# Fitting a nanobody to an ABM domain protein

The target is an ABM domain-containing protein from Thermodesulfobacteriota: MILLTIHMKVAPEKRQELTQAMVSLMISIRRRKGCLHCKFYYSAEDPNELCLFERWGSRQALTEHLRSEHFKVLLGAMSLLMEPHETRFFIEAPHFTIPGTENLCWMEMRQD

The binder is a nanobody, and it starts as: EVQLVESGGGLVQAGGSLRLSCVASGITVDDAFLAWYRQPPGNERDWVATIFRTLINYADSVKGRFTVSRDNAKNTLYLQMNSLEPEDTATYYCWDFFEDIWGQGTLVTVSS

This is the structural model for those sequences.
């Protein structure tokens, strides 16, 4: 099981546009084979802090998602609507170990 | 089959610079989800940097000193290491998330 978490911050005037885009994309993401969960959350403390939470059953399913047109549209929307340095991608997977053993470490990526 | 081959490691004085290469075959680096890891002597493998599309991140310990880049004509991932310190001594590996493939590693030794 693999977690993908996208932490985002949006200007207040762009929040509605982002939300509409994210709701539409989530419908498509949930239909992909191997998507176990896809939920979109606001921070209770700051409604302009947003989290897309995805849970994937396999590396292959996540890989196909990350290569998909829907994900490219997501990255495009984030580039236009969000504060670049406030967007973070987290992938949590089994601990990475010695070469020849399949495990993944936690990874964090930022859009610059 | 997918292969990653690191090169460019060696002995360097503290404060010096070194550029590592990771030559890929069987994949296109421009479309790949790639990372650099390092394993200091007697320690576990640590994350150094990740690059996927426009998404890039670095470990705090190397931020501002190390730069990741791609050369699509040579199908090669680079790690430019500047202001090297003795604690940067490690075997450096490139890794492809999509294929879950590691290179064999290249040794970097930073002397004081």
């Amino acid at each position: 099981m693999i977690l993908l978490t996208i932490h985002m911050k949006v200007a207040p005037e762009k929040r509605q546009e982002l939300t509409q885009a994210m709701v539409s994309l989530m419908i498509s993401i949930r239909r992909r084979k191997g998507c176990l969960h896809c939920k979109f959350y606001y921070s209770a403390e700051d409604p302009n802090e947003l989290c897309l939470f995805e849970r994937w059953g396999s590396r292959q399913a996540l890989t196909e998602h990350l290569r998909s047109e829907h994900f490219k549209v997501l990255l495009g929307a984030m580039s236009l609507l969000m504060e670049p340095h406030e967007t973070r991608f987290f992938i949590e997977a089994p601990h990475f170990t010695i070469p020849g053993t399949e495990n993944l470490c936690w990874m964090e990526m930022r859009q610059d | 089959e997918v292969q990653l081959v690191e090169s460019g490691g060696g002995l360097v004085q503290a404060g010096g610079s070194l550029r590592l290469s990771c030559v890929a075959s069987g994949i296109t680096v421009d479309d790949a989800f790639l990372a650099w890891y390092r394993q200091p002597p007697g320690n576990e493998r640590d994350w150094v940097a990740t690059i996927f599309r426009t998404l890039i991140n670095y470990a705090d310990s190397v931020k501002g000193r190390f730069t990741v880049s791609r050369d699509n004509a040579k199908n090669t991932l680079y790690l430019q290491m500047n202001s090297l310190e003795p604690e940067d001594t490690a075997t450096y590996y490139c890794w492809d998330f999509f294929e879950d493939i590691w290179g064999q590693g290249t040794l970097v030794t930073v002397s004081s």

Look first at the site, with residues numbered sequentially along each chain rather than by an antibody scheme. The target's helices offer L66, F71 and L75, and its strands add F89, I91, M107 and M109. Around this oily surface lie its positively charged R59, R67, K72 and R110. The nanobody meets the site with all three binding loops, CDR1, CDR2 and CDR3.

Every structure and outcome here is computed, and none is measured in a lab. Each step makes one or two swaps in the binder and is compared with the parent sequence, the best design up to that point.

## CDR3 and CDR2 across the site

Begin in CDR3, where F97 rests against the target's L62 and M107 and makes a backbone hydrogen bond to its R59. Is binding preserved with F97A? No, it is predicted to fall sharply, and no reliable pose emerges. Alanine keeps the backbone groups, so the missing ring is the likely cause.

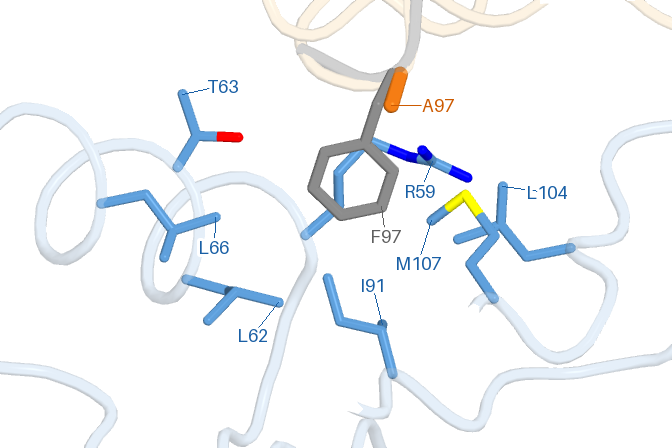
F97A laid onto the parent's pose, with the old side chain gray, the new one orange, and target residues including R59, L62 and M107 blue. In every panel, a dashed line is a polar contact in that particular model; the text follows the consensus of the predictions, so the two can differ.

R53Y+F97L puts leucine at that position and also replaces a CDR2 arginine lying against the target's K72 and L75. Does the binder attach better than before? No, it is predicted to attach less well. Y53 keeps both neighbours, while L97 keeps the hydrogen bond but loses its packing, and the pose shifts. Leucine may fill the space poorly, though either swap could be responsible.

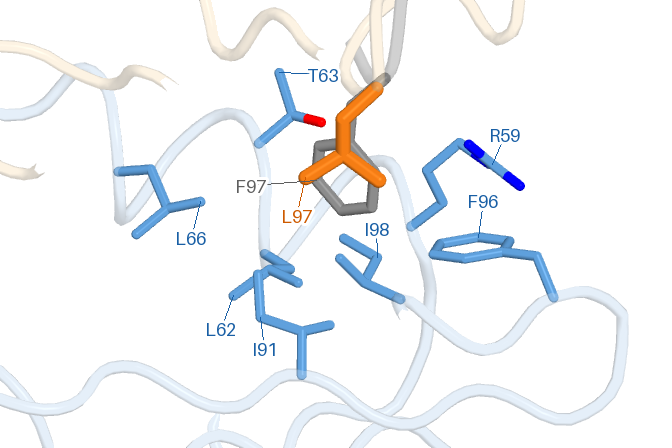
F97L among the target's R59, L62, L66 and I91.

In CDR2, I56 bonds backbone to backbone with the target's R110; in CDR3, F98 covers the target's T63, L66 and R67. Does I56D+F98W hold on more tightly? Seemingly not; its modelled grip loosens greatly, with no convincing placement. The new charge or the larger ring could be at fault.

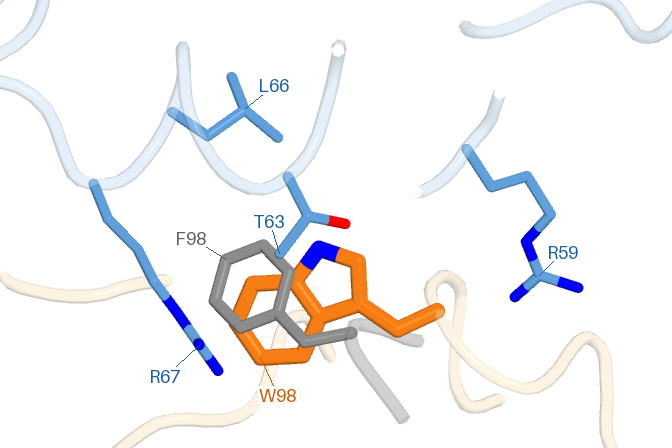
F98W beside the target's T63, L66 and R67.

Within CDR2, T54 only grazes the end of the target chain, while L55 touches the target's L75, F89, M109 and Q111. Is binding preserved with T54V+L55F? Preserved and improved, the prediction says, and this becomes the parent sequence. In a shifted pose, V54 meets the target's M109 and forms a backbone hydrogen bond with its R110. F55 nestles among the target's L75, M78, F89, M107, E108 and M109. Flexible methionines fit well around aromatic rings, so fuller hydrophobic packing is a plausible reason, but the credit belongs to the pair.

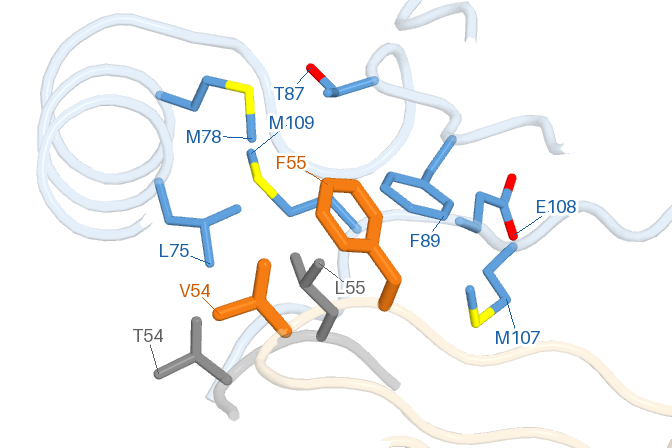
T54V+L55F with the target's L75, M78, F89, M107 and M109.

The binder's F97 now touches the target's R59, F96 and I98, and F98 still lies along the helix bearing L66. Would you say F97W+F98P attaches better? No, predicted attachment is far poorer, and the pose is uncertain. Proline removes a ring and constrains the loop while tryptophan adds bulk; either might distort CDR3.

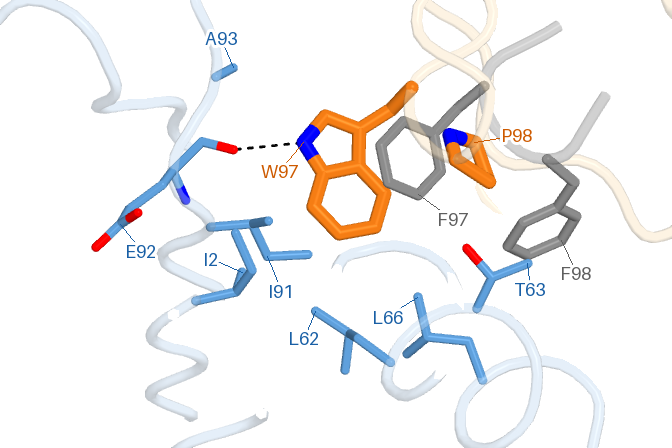
F97W+F98P near the target's L62, T63, L66 and I91.

## The hydrophobic centre and its borders

At the base of CDR2, T50 touches the target's M107. Does T50M hold on more tightly? Seemingly yes; the computed grip improves, and M50 joins the parent sequence. It keeps that contact and also reaches the target's C105. A longer, nonpolar side chain probably fills space that threonine leaves open.

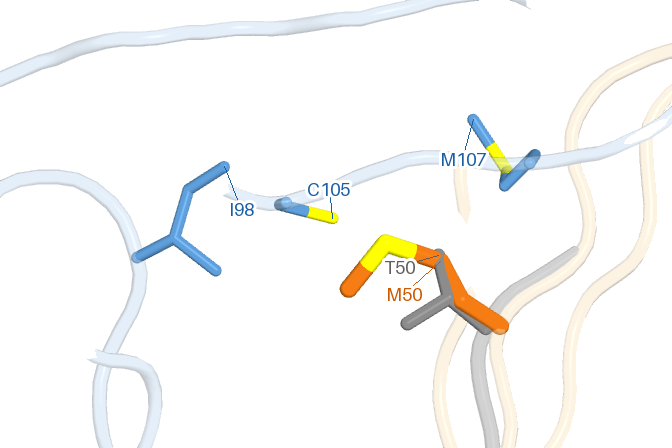
T50M with the target's I98, C105 and M107.

Return to the binder's F98, over the target's T63, L66 and R67. Does binding survive F98Q? No, it is predicted to drop steeply, leaving no dependable pose. Polar glutamine is presumably a poor substitute for a phenyl ring against leucine and the carbon stem of arginine.

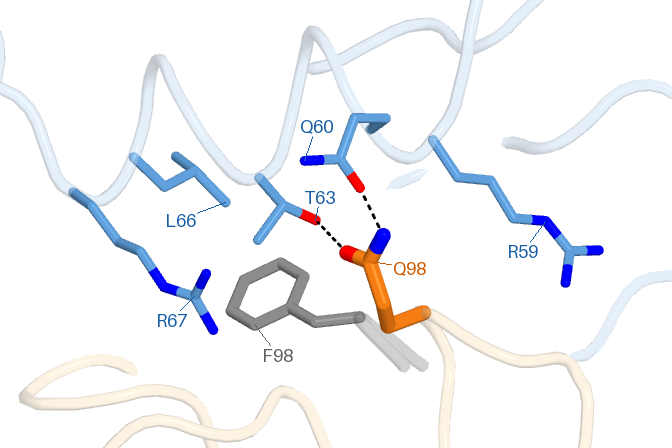
F98Q beside the target's R59, T63, L66 and R67.

Two binder rings share the target's L66, F89 and M107: F33 of CDR1, which also touches its I91, and F52 of CDR2, which also touches its F71. After F33H+F52L, does the binder attach better? No, far less well in the prediction, which cannot place it with confidence. A more polar ring and a smaller neighbour may together weaken the hydrophobic centre.

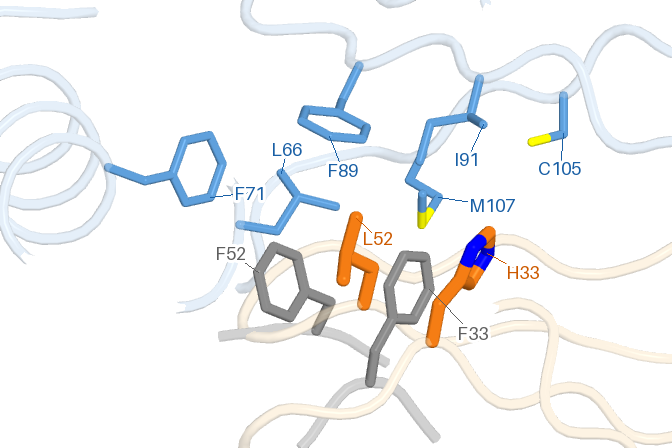
F33H+F52L facing the target's L66, F71, F89 and I91.

F52V changes only the ring that meets the target's L66, F71, F89 and M107. Is the hold any tighter? Seemingly not; the predicted grip is much looser, and no trustworthy pose appears. Here we can say that position 52 matters by itself, probably because valine is too short to span helix and strand.

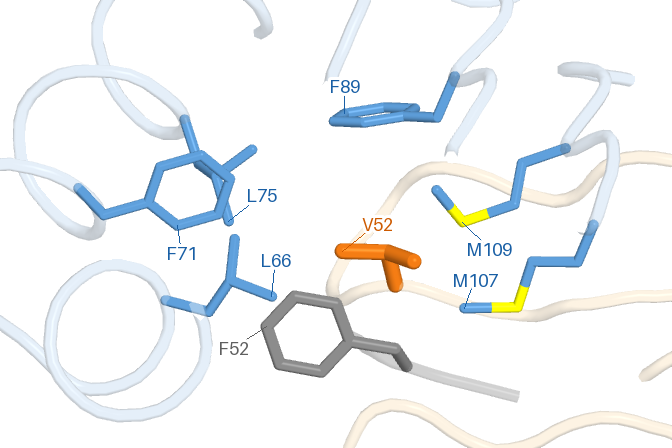
F52V among the target's L66, F71, F89 and M107.

## The target's strand and the surface beside it

The binder's I56 now bonds to the backbone of the target's E108 and leans on its R110. Next door, N57 bonds to the backbone of the target's W106 and touches both W106 and M107. Is binding preserved with I56H+N57L? No, a large loss is predicted, without a settled pose. Leucine's side chain cannot form hydrogen bonds, which may matter, although histidine could contribute too.

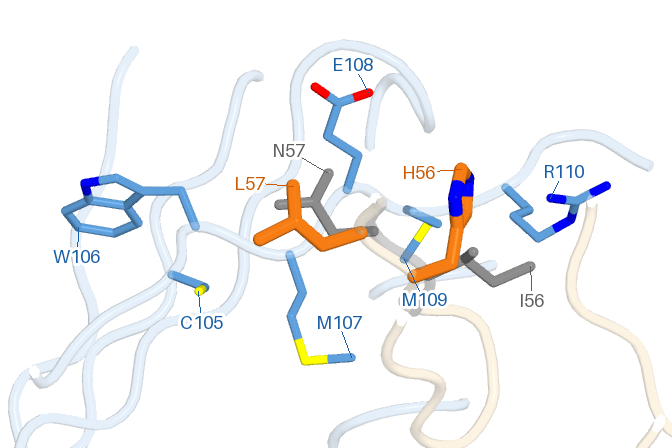
I56H+N57L along the target's W106, M107, E108 and R110.

N57D changes just that asparagine, the partner of the target's W106 backbone, to an acid of nearly the same shape. Does the binder attach better? No, it is expected to attach far less well. D57 still touches the target's W106 and M107, but the hydrogen bond is gone, and the binder's M50 and F52 lose some packing. Asparagine can donate a hydrogen bond from its side chain, whereas aspartate and leucine cannot, so this position seems to need a donor.

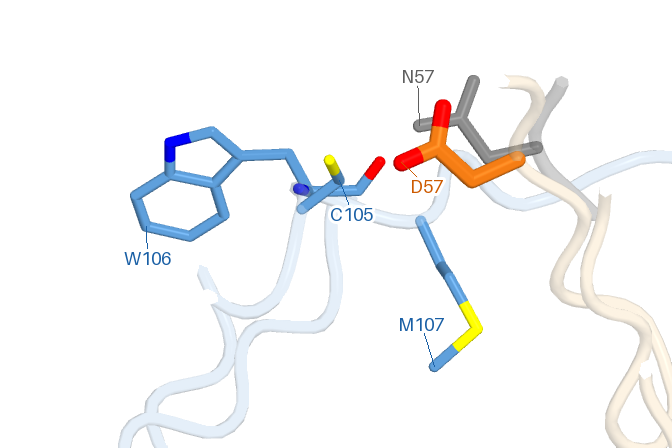
N57D beside the target's C105, W106 and M107.

The binder's F33 sits on the target's L66, F89, I91 and M107, and its M50 on the target's C105 and M107. Does F33N+M50L grip more tightly? Seemingly not; the computed hold weakens greatly, and placement is unreliable. Both side chains get shorter and one turns polar, so lost hydrophobic packing is a reasonable guess.

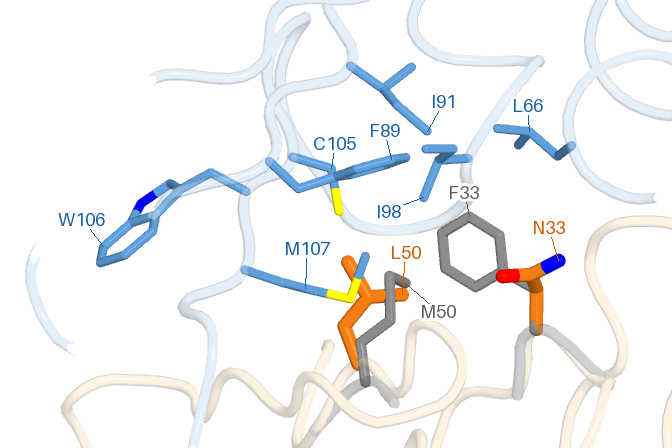
F33N+M50L laid onto the parent's pose, near the target's L66, F89, C105 and M107.

## Between the rim and the core

In CDR2, V54 touches the target's M109 and bonds to its R110 backbone; in CDR3, D100 lies against the target's R59. Is binding preserved with V54P+D100Q? It is predicted to improve, and both swaps enter the parent sequence. P54 keeps valine's contacts, while Q100 stays against R59 and adds a hydrogen bond to the backbone of the target's T97. Elsewhere, the binder's D31 gains a salt bridge to the target's K72, and its F98 a backbone bond to the target's R59, though its R53 and F97 lose some packing. Proline may steady the loop and glutamine may secure the rim, but we cannot separate their effects.

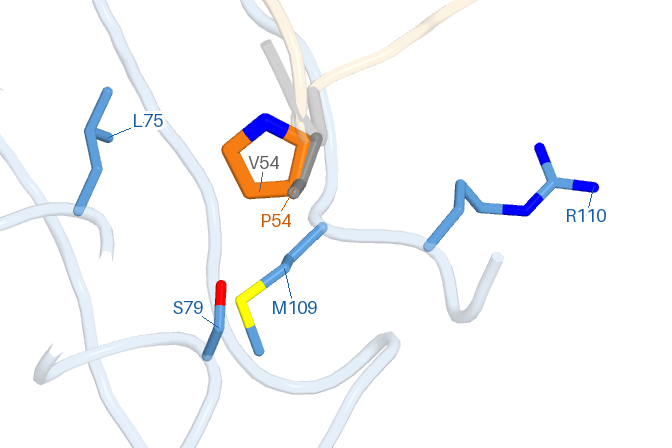
V54P near the target's L75, S79, M109 and R110.

F33K+F52W puts a charge and a larger ring where the binder's paired phenylalanines cover the target's L66, F89 and M107. Would you expect better attachment? The prediction is far worse, with no credible pose. Burying lysine is likely to be costly, and tryptophan may crowd the space.

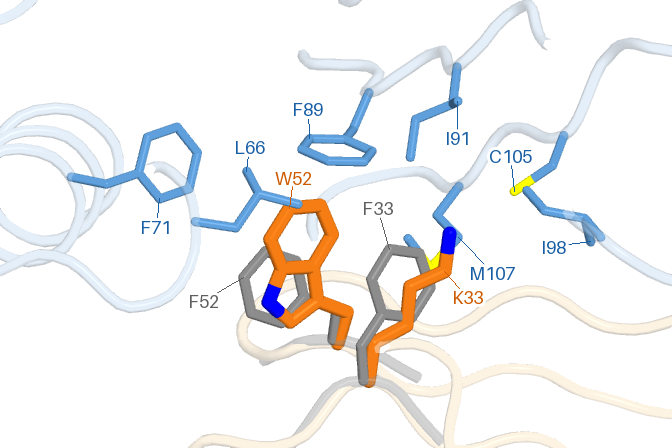
F33K+F52W laid onto the parent's pose, among the target's L66, F71, F89 and M107.

In CDR1, D31 pairs with the target's K72, and F33 contacts its L66, F89, I91 and M107. Does D31G+F33L hold on more tightly? Seemingly not; its modelled grip slackens a great deal. The pose shifts, G31 has no stable contact, and L33 reaches only the target's I91 and M109. The lost salt bridge and the thinner packing may both count.

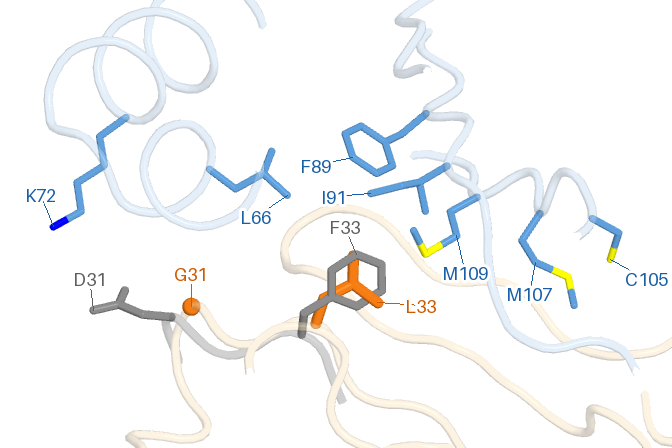
D31G+F33L with the target's L66, K72, I91 and M109.

I51 in CDR2 only brushes the target's M107. Is binding preserved with I51T? No, it is predicted to be greatly reduced. T51 makes no lasting contact, and the binder adopts a different pose. The residue's contacts do not explain this; perhaps isoleucine supports the loop from within the nanobody.

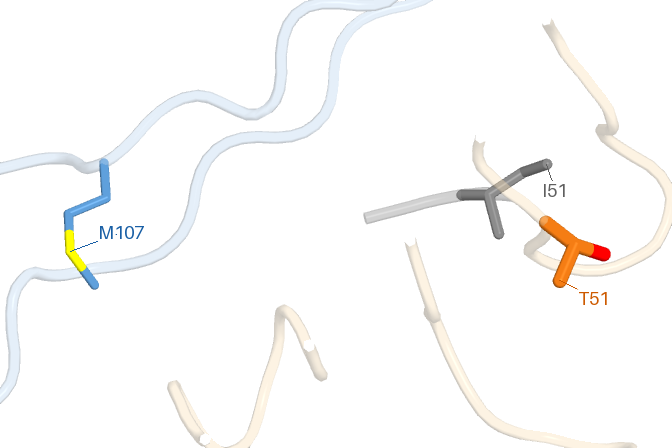
I51T and the target's M107.

The binder's F55 is surrounded by the target's L75, M78, T87, F89, M107, E108 and M109. After F55M, does it attach better than before? No, predicted attachment is much weaker. M55 loses the target's M78, T87 and E108, and the binder's F52 parts from the target's F89. Since leucine also reaches less of this pocket, a broad ring seems to matter beyond oiliness alone.

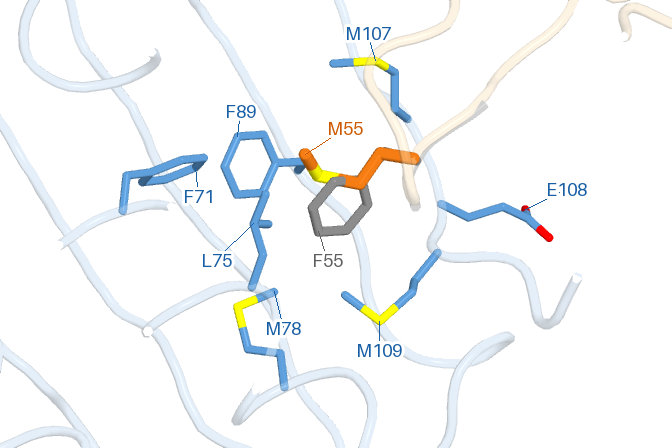
F55M among the target's L75, M78, F89, M107 and M109.

## The interface as a whole

The best design carries T50M+T54P+L55F+D100Q and is predicted, with a confidently modelled interface, to bind far better than the start: EVQLVESGGGLVQAGGSLRLSCVASGITVDDAFLAWYRQPPGNERDWVAMIFRPFINYADSVKGRFTVSRDNAKNTLYLQMNSLEPEDTATYYCWDFFEQIWGQGTLVTVSS

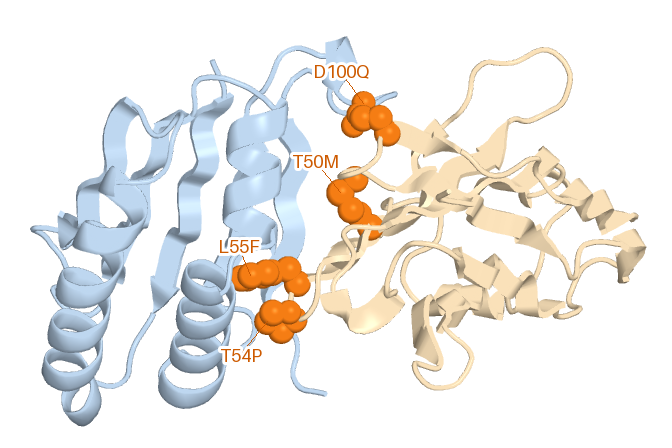
The whole final complex, with the target pale blue, the binder pale orange, and side chains that differ from the start as orange spheres.

So what does this target want from a binder? The predictions favor phenylalanines at binder positions 33 and 52 over the hydrophobic centre, at 55 in the methionine-rich pocket, and at 97 and 98 in CDR3. Single swaps support all of these except 33, which is only ever changed with a partner. They also favor the long, nonpolar reach of methionine at 50, isoleucine at 51, and asparagine at 57 to bond with the target's strand.

At the rim, the predictions favor proline at binder position 54 together with glutamine at 100, in a design where aspartate at 31 faces the target's K72. They argue against shrinking the rings or replacing them with polar side chains, against an acid at 57, and against assuming that a residue with little target contact is free to change.